The target was the small ribosomal subunit protein bS6 from Desulfobulbaceae bacterium A2.

Target sequence: MRRYETTFILRPGLGEAQFTEVIDRTVANITDGGGSIISLQRWGMRRLAYDIGKERQGYYVHIDHAAAPAVVAEMERIFKIDDRVLRFLSIKVAERITTAQAEQEVIRVAESRLQAERRAAEEAANPRDRDDD

Starting binder sequence: GAKEQLREFARALGLDPEELLSKLRPAADKTEQDGRAILVQMAMESGARSTLDPKYARYFSAEFLERLAEELREDR

Structure prediction before any mutation:
Amino acid sequence: MRRYETTFILRPGLGEAQFTEVIDRTVANITDGGGSIISLQRWGMRRLAYDIGKERQGYYVHIDHAAAPAVVAEMERIFKIDDRVLRFLSIKVAERITTAQAEQEVIRVAESRLQAERRAAEEAANPRDRDDD
Amino acid sequence: GAKEQLREFARALGLDPEELLSKLRPAADKTEQDGRAILVQMAMESGARSTLDPKYARYFSAEFLERLAEELREDR
């Protein structure tokens, strides 16, 4: 398998149900093809650097994954025919990743997120500036 | 430095290096994710490729984008 980071931009007016439908289909395409999801992030609604048609905003989704090149080609083919997808791009991060390496990356990313959540919780429980709180 | 490396990336993709930098300057005071989102869309708009080779991956890393943001803030 190869390691990719795939980013796609969805039309802003779709709503959460449609966003979820496109995301779930993309994930299923990867996993049904024998790939693995390392990380999935909804970057959310953002102003576009350049307008796309009449759209000034887009809903960004970022997927870090391991997949065969043919799986990525099929994913991109589906993006091209789906009117809900404005743009997409994949970046090859590594030409080879083993299943064991992908599993390690899943764990590492999950632990990194958990640590970030712990720091945020500690900050909320113990505010820096307490003026007779 | 990171600005010159970004110019090389832009030229390799057929993008205007100074336009790319000008789009990224406002993001220097924002999050690394904001800078990454701009960079990704500009690469998407190049029109030549749907998949970028591994040699381009470093330009999208948090490490590179943080260094770039630091250099852009120092230019002010």

Every structure described here, and every gain, loss or lack of effect, was estimated by computation rather than measured.

## Variant 1: A37M + A57W

This pair was predicted to be very harmful relative to the starting design. Binder Ala37, in helix 3, had rested against target Trp43 and Tyr60, while Ala57, in helix 4, grazed target residues 91–93. The variant could not be placed reliably, perhaps because one or both larger side chains lacked room.

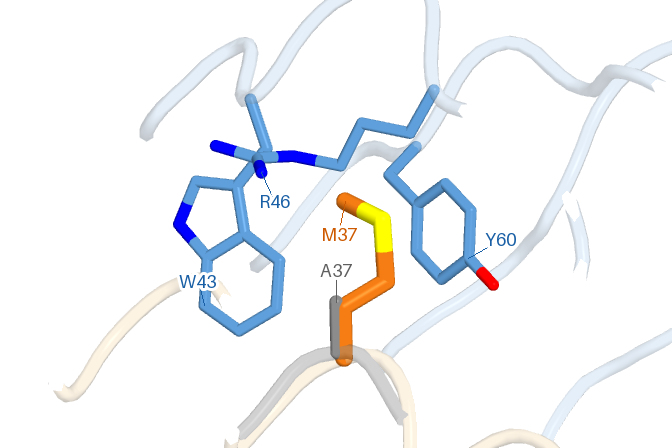
A37M near target Trp43, Arg46 and Tyr60, with the variant laid onto the earlier pose, the old side chain gray, the new one orange and target residues blue. Each close-up shows one of several predicted models, with close polar atoms joined by dashes; only those that persist from model to model count as bonds in the text.

## Variant 2: D34A + D53E

These changes were predicted to be harmless but brought no gain, and were not kept. Alanine at binder position 34 gave up a salt bridge to target Arg46, and the loop residue Glu53 lay near the similarly charged target Glu95. The bridge may be dispensable, although new packing between binder Gln41 and target Ile9 could have compensated.

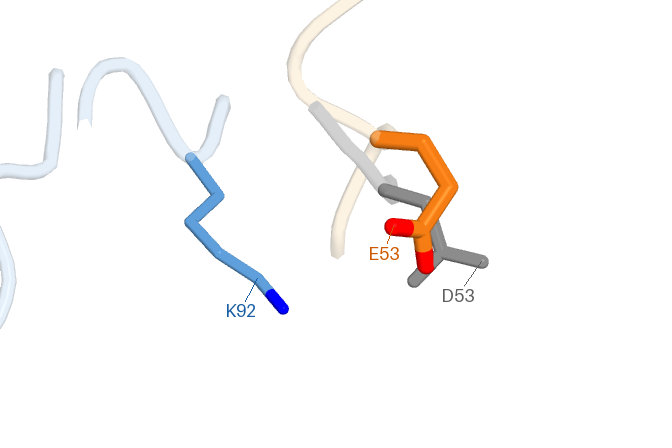
D53E beside target Lys92.

## Variant 3: V40L + E66R

The pair gave a predicted gain and became the best design so far. In helix 3, Val40 had contacted target Thr7, and the longer leucine also reached Trp43. Binder Ala37 added a backbone hydrogen bond to target Tyr60, while Gln41 and Glu45 gained packing against target Tyr50 and Arg87, respectively. Position 66, in helix 5, made no lasting contact before or after. Fuller hydrophobic packing by Leu40 is thus the likelier cause, though it was not tested alone.

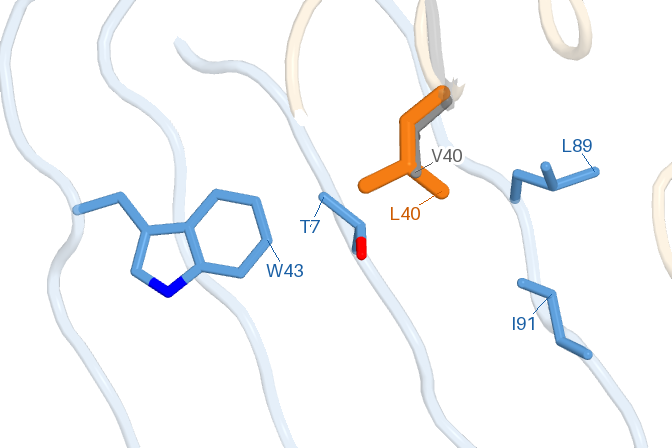
V40L among target Thr7, Trp43, Leu89 and Ile91.

## Variant 4: Q33W + M44Y

A large predicted loss followed, with no dependable binding arrangement. Binder Gln33 had lain against target Trp43 and hydrogen-bonded to Arg46. Met44 had nestled among target Thr7, Ile9, Arg87, Phe88 and Leu89, a site that may suit a flexible chain better than a rigid ring. Either change could have been responsible.

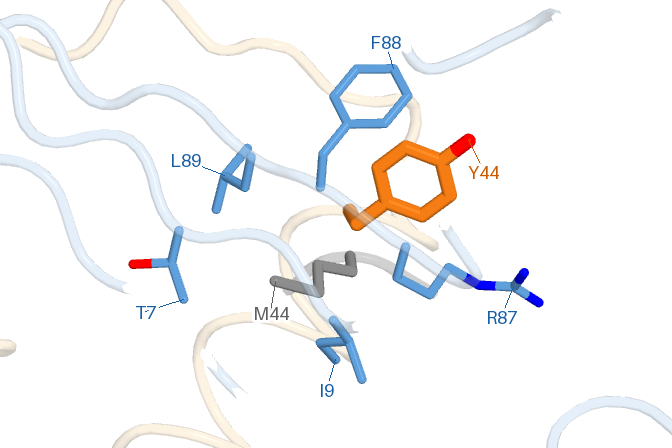
M44Y among target Thr7, Ile9, Arg87, Phe88 and Leu89.

## Variant 5: R49Y

R49Y was predicted to be harmless, without improving on the best design so far. Arginine and tyrosine at this binder loop position both only brushed target Leu89, suggesting a peripheral role. Binder Pro54 lost contact with target Glu95 at no evident cost.

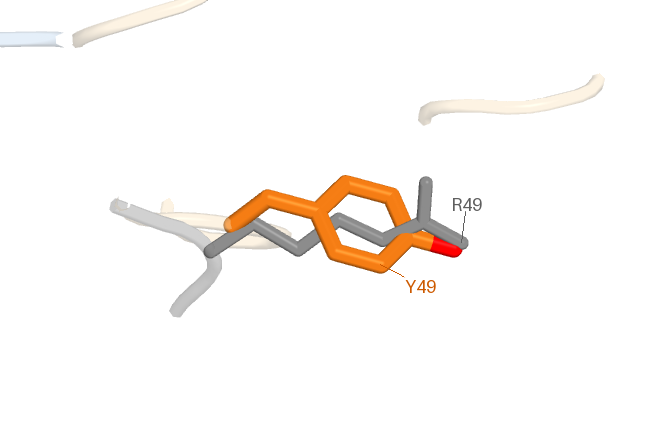
R49Y, with no target residue close enough to be drawn.

## Variant 6: R36V + T51H

Together these were predicted to be very harmful. Valine preserved the contact of binder position 36 with target Trp43. In the binder loop, however, His51 lost threonine's hydrogen bond to target Glu76 and most of its packing against Tyr4 and Ser90. Neighboring Leu52 also lost its backbone bond to target Ser90 and its contact with Ile91. A dislodged loop is therefore a plausible cause.

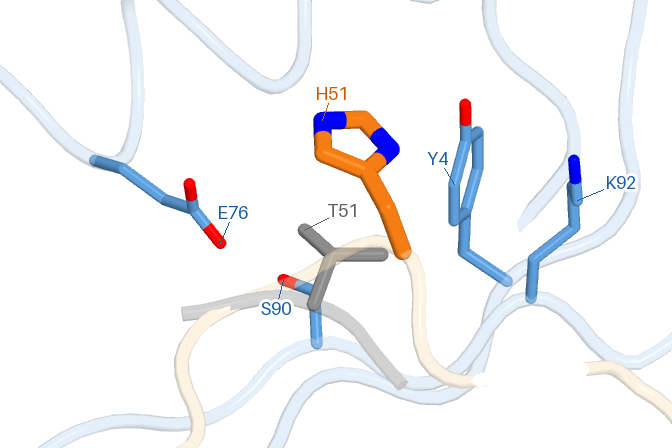
T51H near target Tyr4, Glu76, Ser90 and Lys92.

## Variant 7: Q41V + L52N

The result was a large predicted loss, and the binder's placement became uncertain. Binder Gln41 had hydrogen-bonded to the backbone of target Ala49 and Tyr50, which a valine side chain cannot do. Leu52 had covered target Leu89 and Ile91, a hydrophobic patch poorly matched by asparagine. Either mismatch might account for the loss.

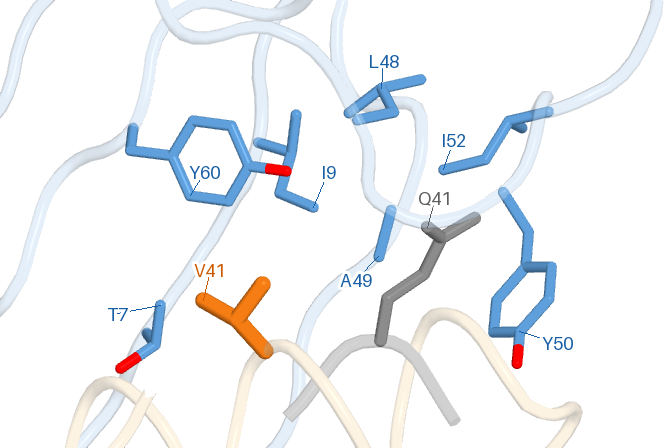
Q41V near target Thr7, Ile9, Leu48, Ala49, Tyr50, Ile52 and Tyr60.

## Variant 8: A43E + E45L

This combination in helix 3 was predicted to be very harmful and yielded no trustworthy complex. Binder Ala43 had lightly touched target Leu89, and Glu45 had formed a salt bridge with Arg87. Placing a charge near leucine may have been costly, as may removing the bridge, but the effects were not separated.

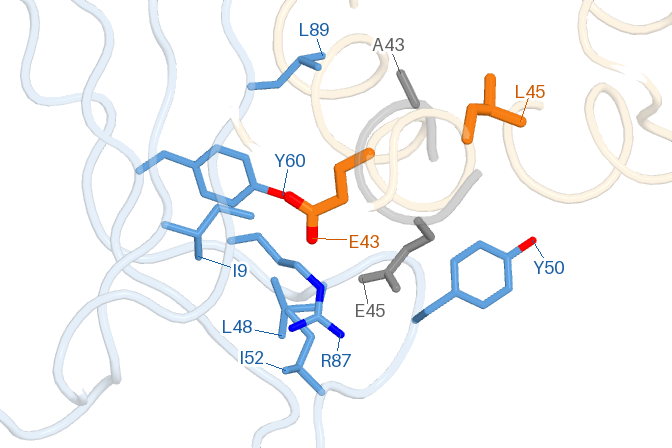
E45L and A43E, laid onto the earlier pose, near target Ile9, Leu48, Tyr50, Ile52, Tyr60, Arg87 and Leu89.

## Variant 9: E45N + F60W

These changes produced a large predicted loss. Binder Asn45 lacked the salt bridge and only skimmed target Tyr50 and Arg87. Trp60, in helix 4, retained phenylalanine's contact with target Ile91, but binder Thr51 separated from target Tyr4, Glu76 and Ser90, and Arg66 approached the positive target Arg119. The bulkier ring may have shifted the binder, although neither change was isolated.

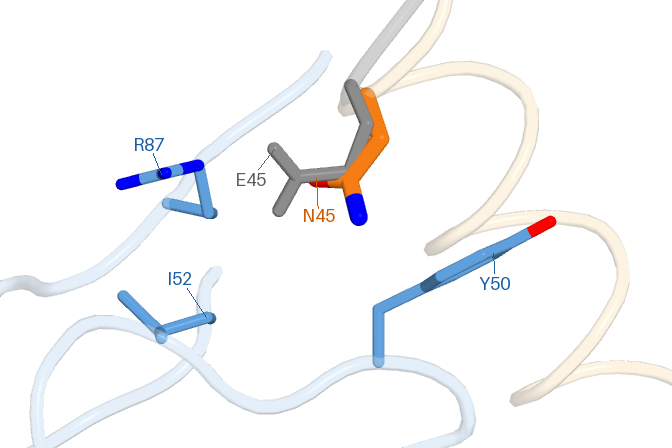
E45N near target Tyr50, Ile52 and Arg87.

## Variant 10: L40I + R49M

The pair was predicted to be harmful. Binder Ile40 still met target Thr7 and Trp43, and Met49 stayed marginal. Elsewhere, binder Ala37 lost its bond to target Tyr60, Glu45 its packing against Arg87, and Thr51 its contact with Tyr4. Since position 49 had tolerated tyrosine, isoleucine's branching close to the backbone may have been the problem.

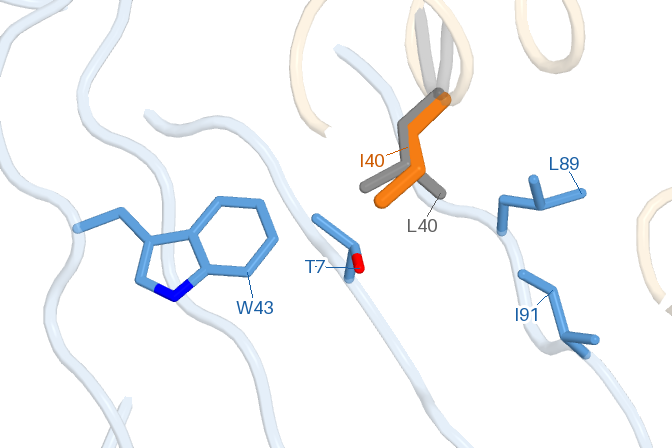
L40I among target Thr7, Trp43, Leu89 and Ile91.

## Variant 11: I38V + E45Y

The predicted effect was neutral, and neither change was kept. Binder Val38 maintained isoleucine's contact with target Ala49. Tyr45 exchanged the Arg87 salt bridge for packing and a backbone hydrogen bond with target Tyr50, which in turn lost contacts with binder Glu19 and Lys23. The bridge thus appeared replaceable, at least when other contacts formed.

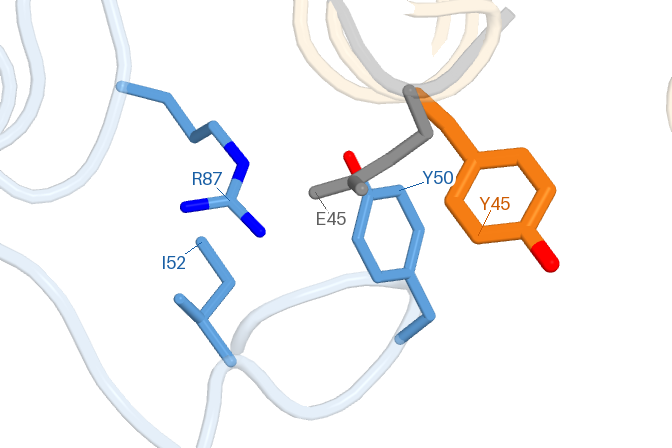
E45Y near target Tyr50, Ile52 and Arg87.

## Variant 12: Q41W + E45Q

A large loss was predicted, with no well-defined position for the binder. Tryptophan probably could not reproduce the close fit and hydrogen bonds of binder Gln41 along target residues 48–50. Gln45 also lacked the charge to pair with target Arg87, so the cause remained ambiguous.

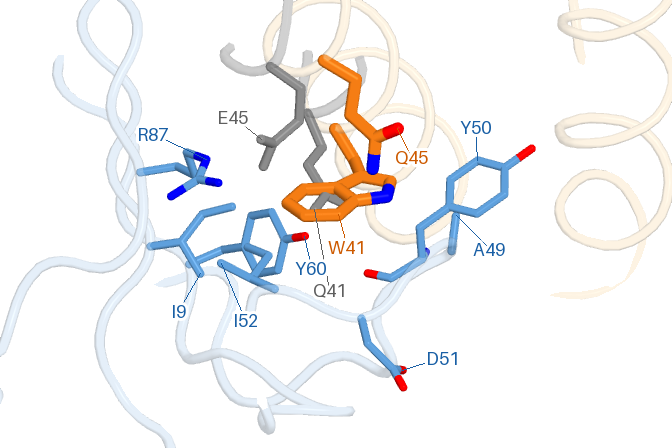
Q41W and E45Q near target Ile9, Ala49, Tyr50, Asp51, Ile52, Tyr60 and Arg87.

## Variant 13: L52Y

L52Y alone was predicted to be harmful. Binder Leu52 had packed against target Leu89 and Ile91 and paired its backbone with Ser90 and Lys92, whereas tyrosine merely grazed Lys92. Binder Ser50 also lost its hydrogen bonds to target Glu76 and Ser90. The ring apparently pushed the loop off the target strand, and new bonds from binder Arg36 to target Glu5 and His62 did not make up for it.

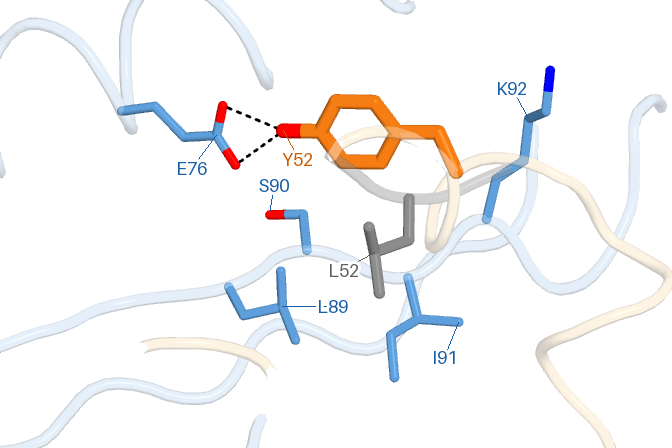
L52Y near target Glu76, Leu89, Ser90, Ile91 and Lys92.

## Variant 14: R36K

This change was predicted to be helpful and was carried forward. In helix 3, lysine kept arginine's packing against target Trp43 and added a salt bridge to Glu5. Its shorter chain probably positioned the positive charge better while the loop remained seated.

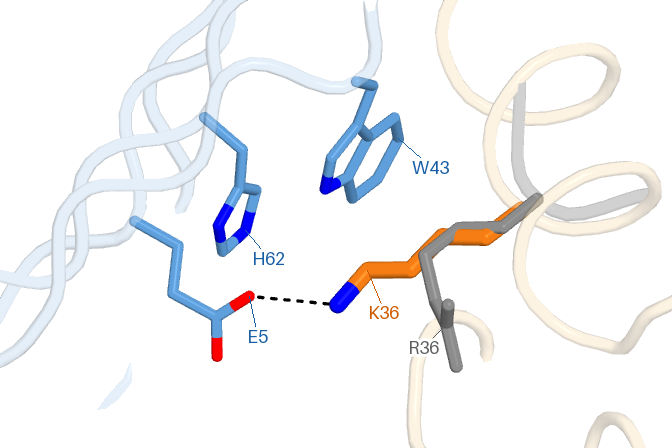
R36K near target Glu5, Trp43 and His62.

## Variant 15: E45W + F60W

The paired tryptophans were predicted to be very harmful, leaving the complex poorly defined. They replaced binder Glu45, the partner of target Arg87, and Phe60, which had rested on Ile91. Position 45 had accepted tyrosine, and both variants containing F60W fared badly, which casts suspicion on Trp60 without isolating it.

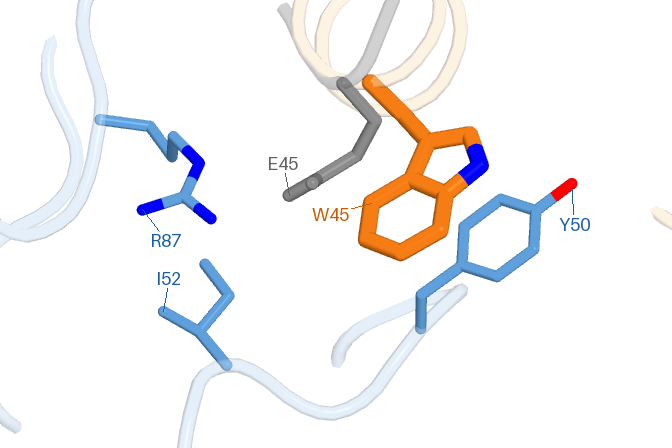
E45W near target Tyr50, Ile52 and Arg87.

## Variant 16: M42A + S50D

These changes brought a predicted gain and became the best design so far. In the binder loop, Asp50 kept the backbone bond to target Ser90, contacted Phe88 and formed a salt bridge with Lys80. It gave up serine's hydrogen bond to target Glu76, now a neighbor of like charge. The smaller Ala42, in helix 3, still touched target Tyr50, which gained packing from binder Glu45 and lost its contacts with Glu19. The new bridge may have outweighed the repulsion, but repacking around Tyr50 could also have contributed.

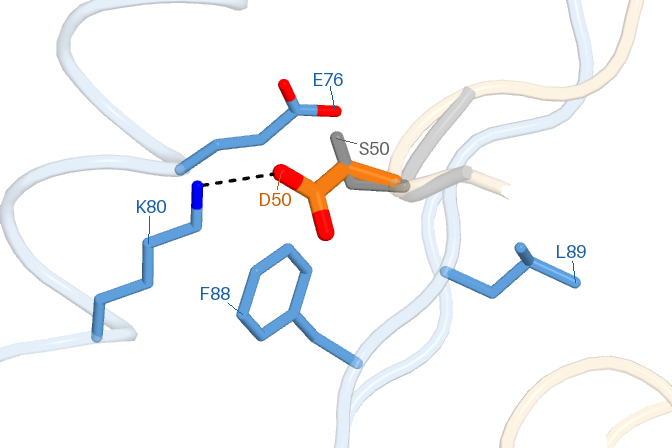
S50D near target Glu76, Lys80, Phe88 and Leu89.

## Variant 17: I38W

I38W led to a predicted loss. Tryptophan preserved the contact between binder position 38 and target Ala49 and even added a hydrogen bond to the Arg47 backbone. The contacts did not explain the outcome.

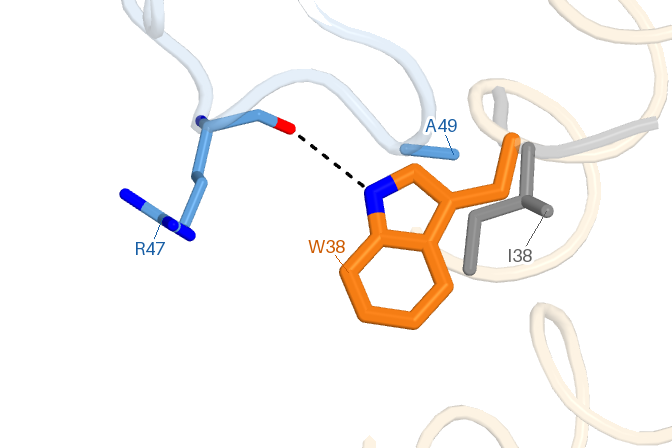
I38W beside target Arg47 and Ala49.

## Variant 18: L20K

This change was predicted to be very harmful, and no reliable complex emerged. Binder Leu20, in helix 2, had made only glancing contact with target Tyr50. Lysine may therefore have disturbed the binder's own hydrophobic packing more than any direct interaction.

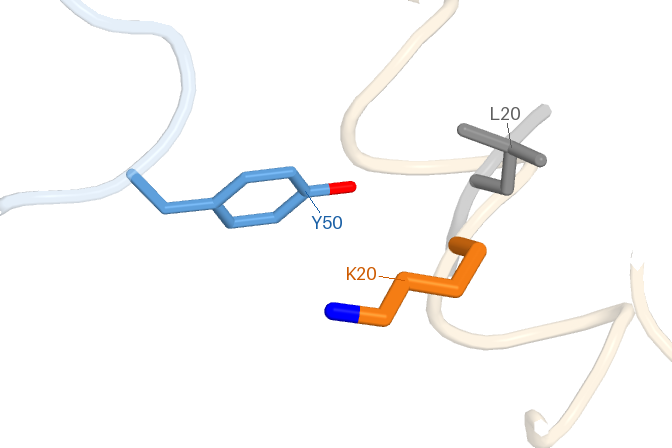
L20K beside target Tyr50.

## Variant 19: P54D

P54D was predicted to be harmless but offered no advantage, and was not kept. Aspartate in binder helix 4 retained proline's contact with target Lys92 and sat near the negative Glu95, while binder Asp50 gained packing against target Glu76. The position appeared tolerant.

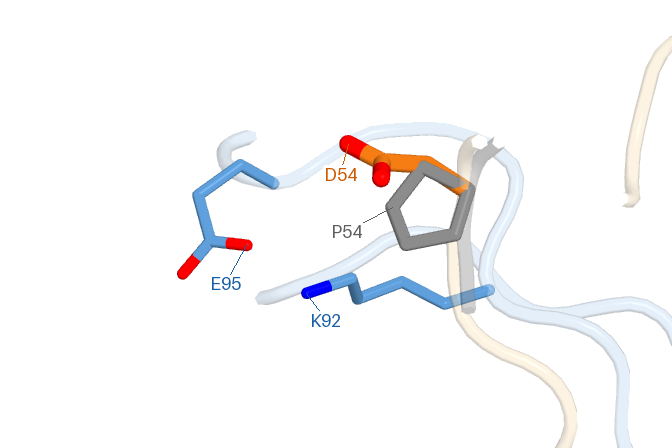
P54D near target Lys92 and Glu95.

## Final design and target preferences

The best design overall was variant 16, carrying R36K + V40L + M42A + S50D + E66R. It showed a large predicted gain over the start, with a confidently modelled interface.

Final binder sequence: GAKEQLREFARALGLDPEELLSKLRPAADKTEQDGKAILLQAAMESGARDTLDPKYARYFSAEFLRRLAEELREDR

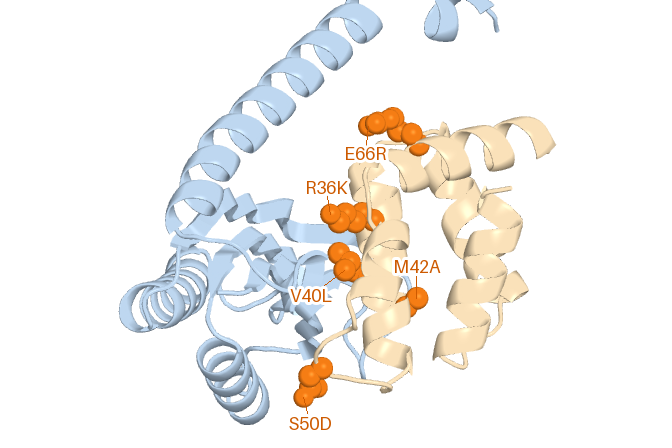
The final complex, with the target pale blue, the binder pale orange and side chains that differ from the start as orange spheres.

The predictions favored an interface carried by binder helix 3 and the following loop. In the helix, they favored lysine at 36 to reach target Glu5, and leucine at 40 against Thr7 and Trp43. Small Ala37, hydrogen-bonding Gln41 and flexible Met44 appeared worth preserving, although each was replaced only alongside another change. Position 45 accommodated glutamate facing target Arg87 or tyrosine against Tyr50.

In the loop, the predictions favored backbone pairing with target Ser90 and Lys92, a compact hydroxyl-bearing Thr51 beside Glu76, and an aliphatic Leu52 over Leu89 and Ile91. Aspartate at 50, facing target Lys80, was favored together with alanine at 42. Binder positions 34, 49, 53 and 54 tolerated substitution in at least one variant each.

The clearest changes to avoid were large aromatics at binder positions 38 and 52 and lysine in place of Leu20. Added bulk at 37, 41, 44, 51, 57 or 60 was also suspect, on the weaker evidence of paired changes.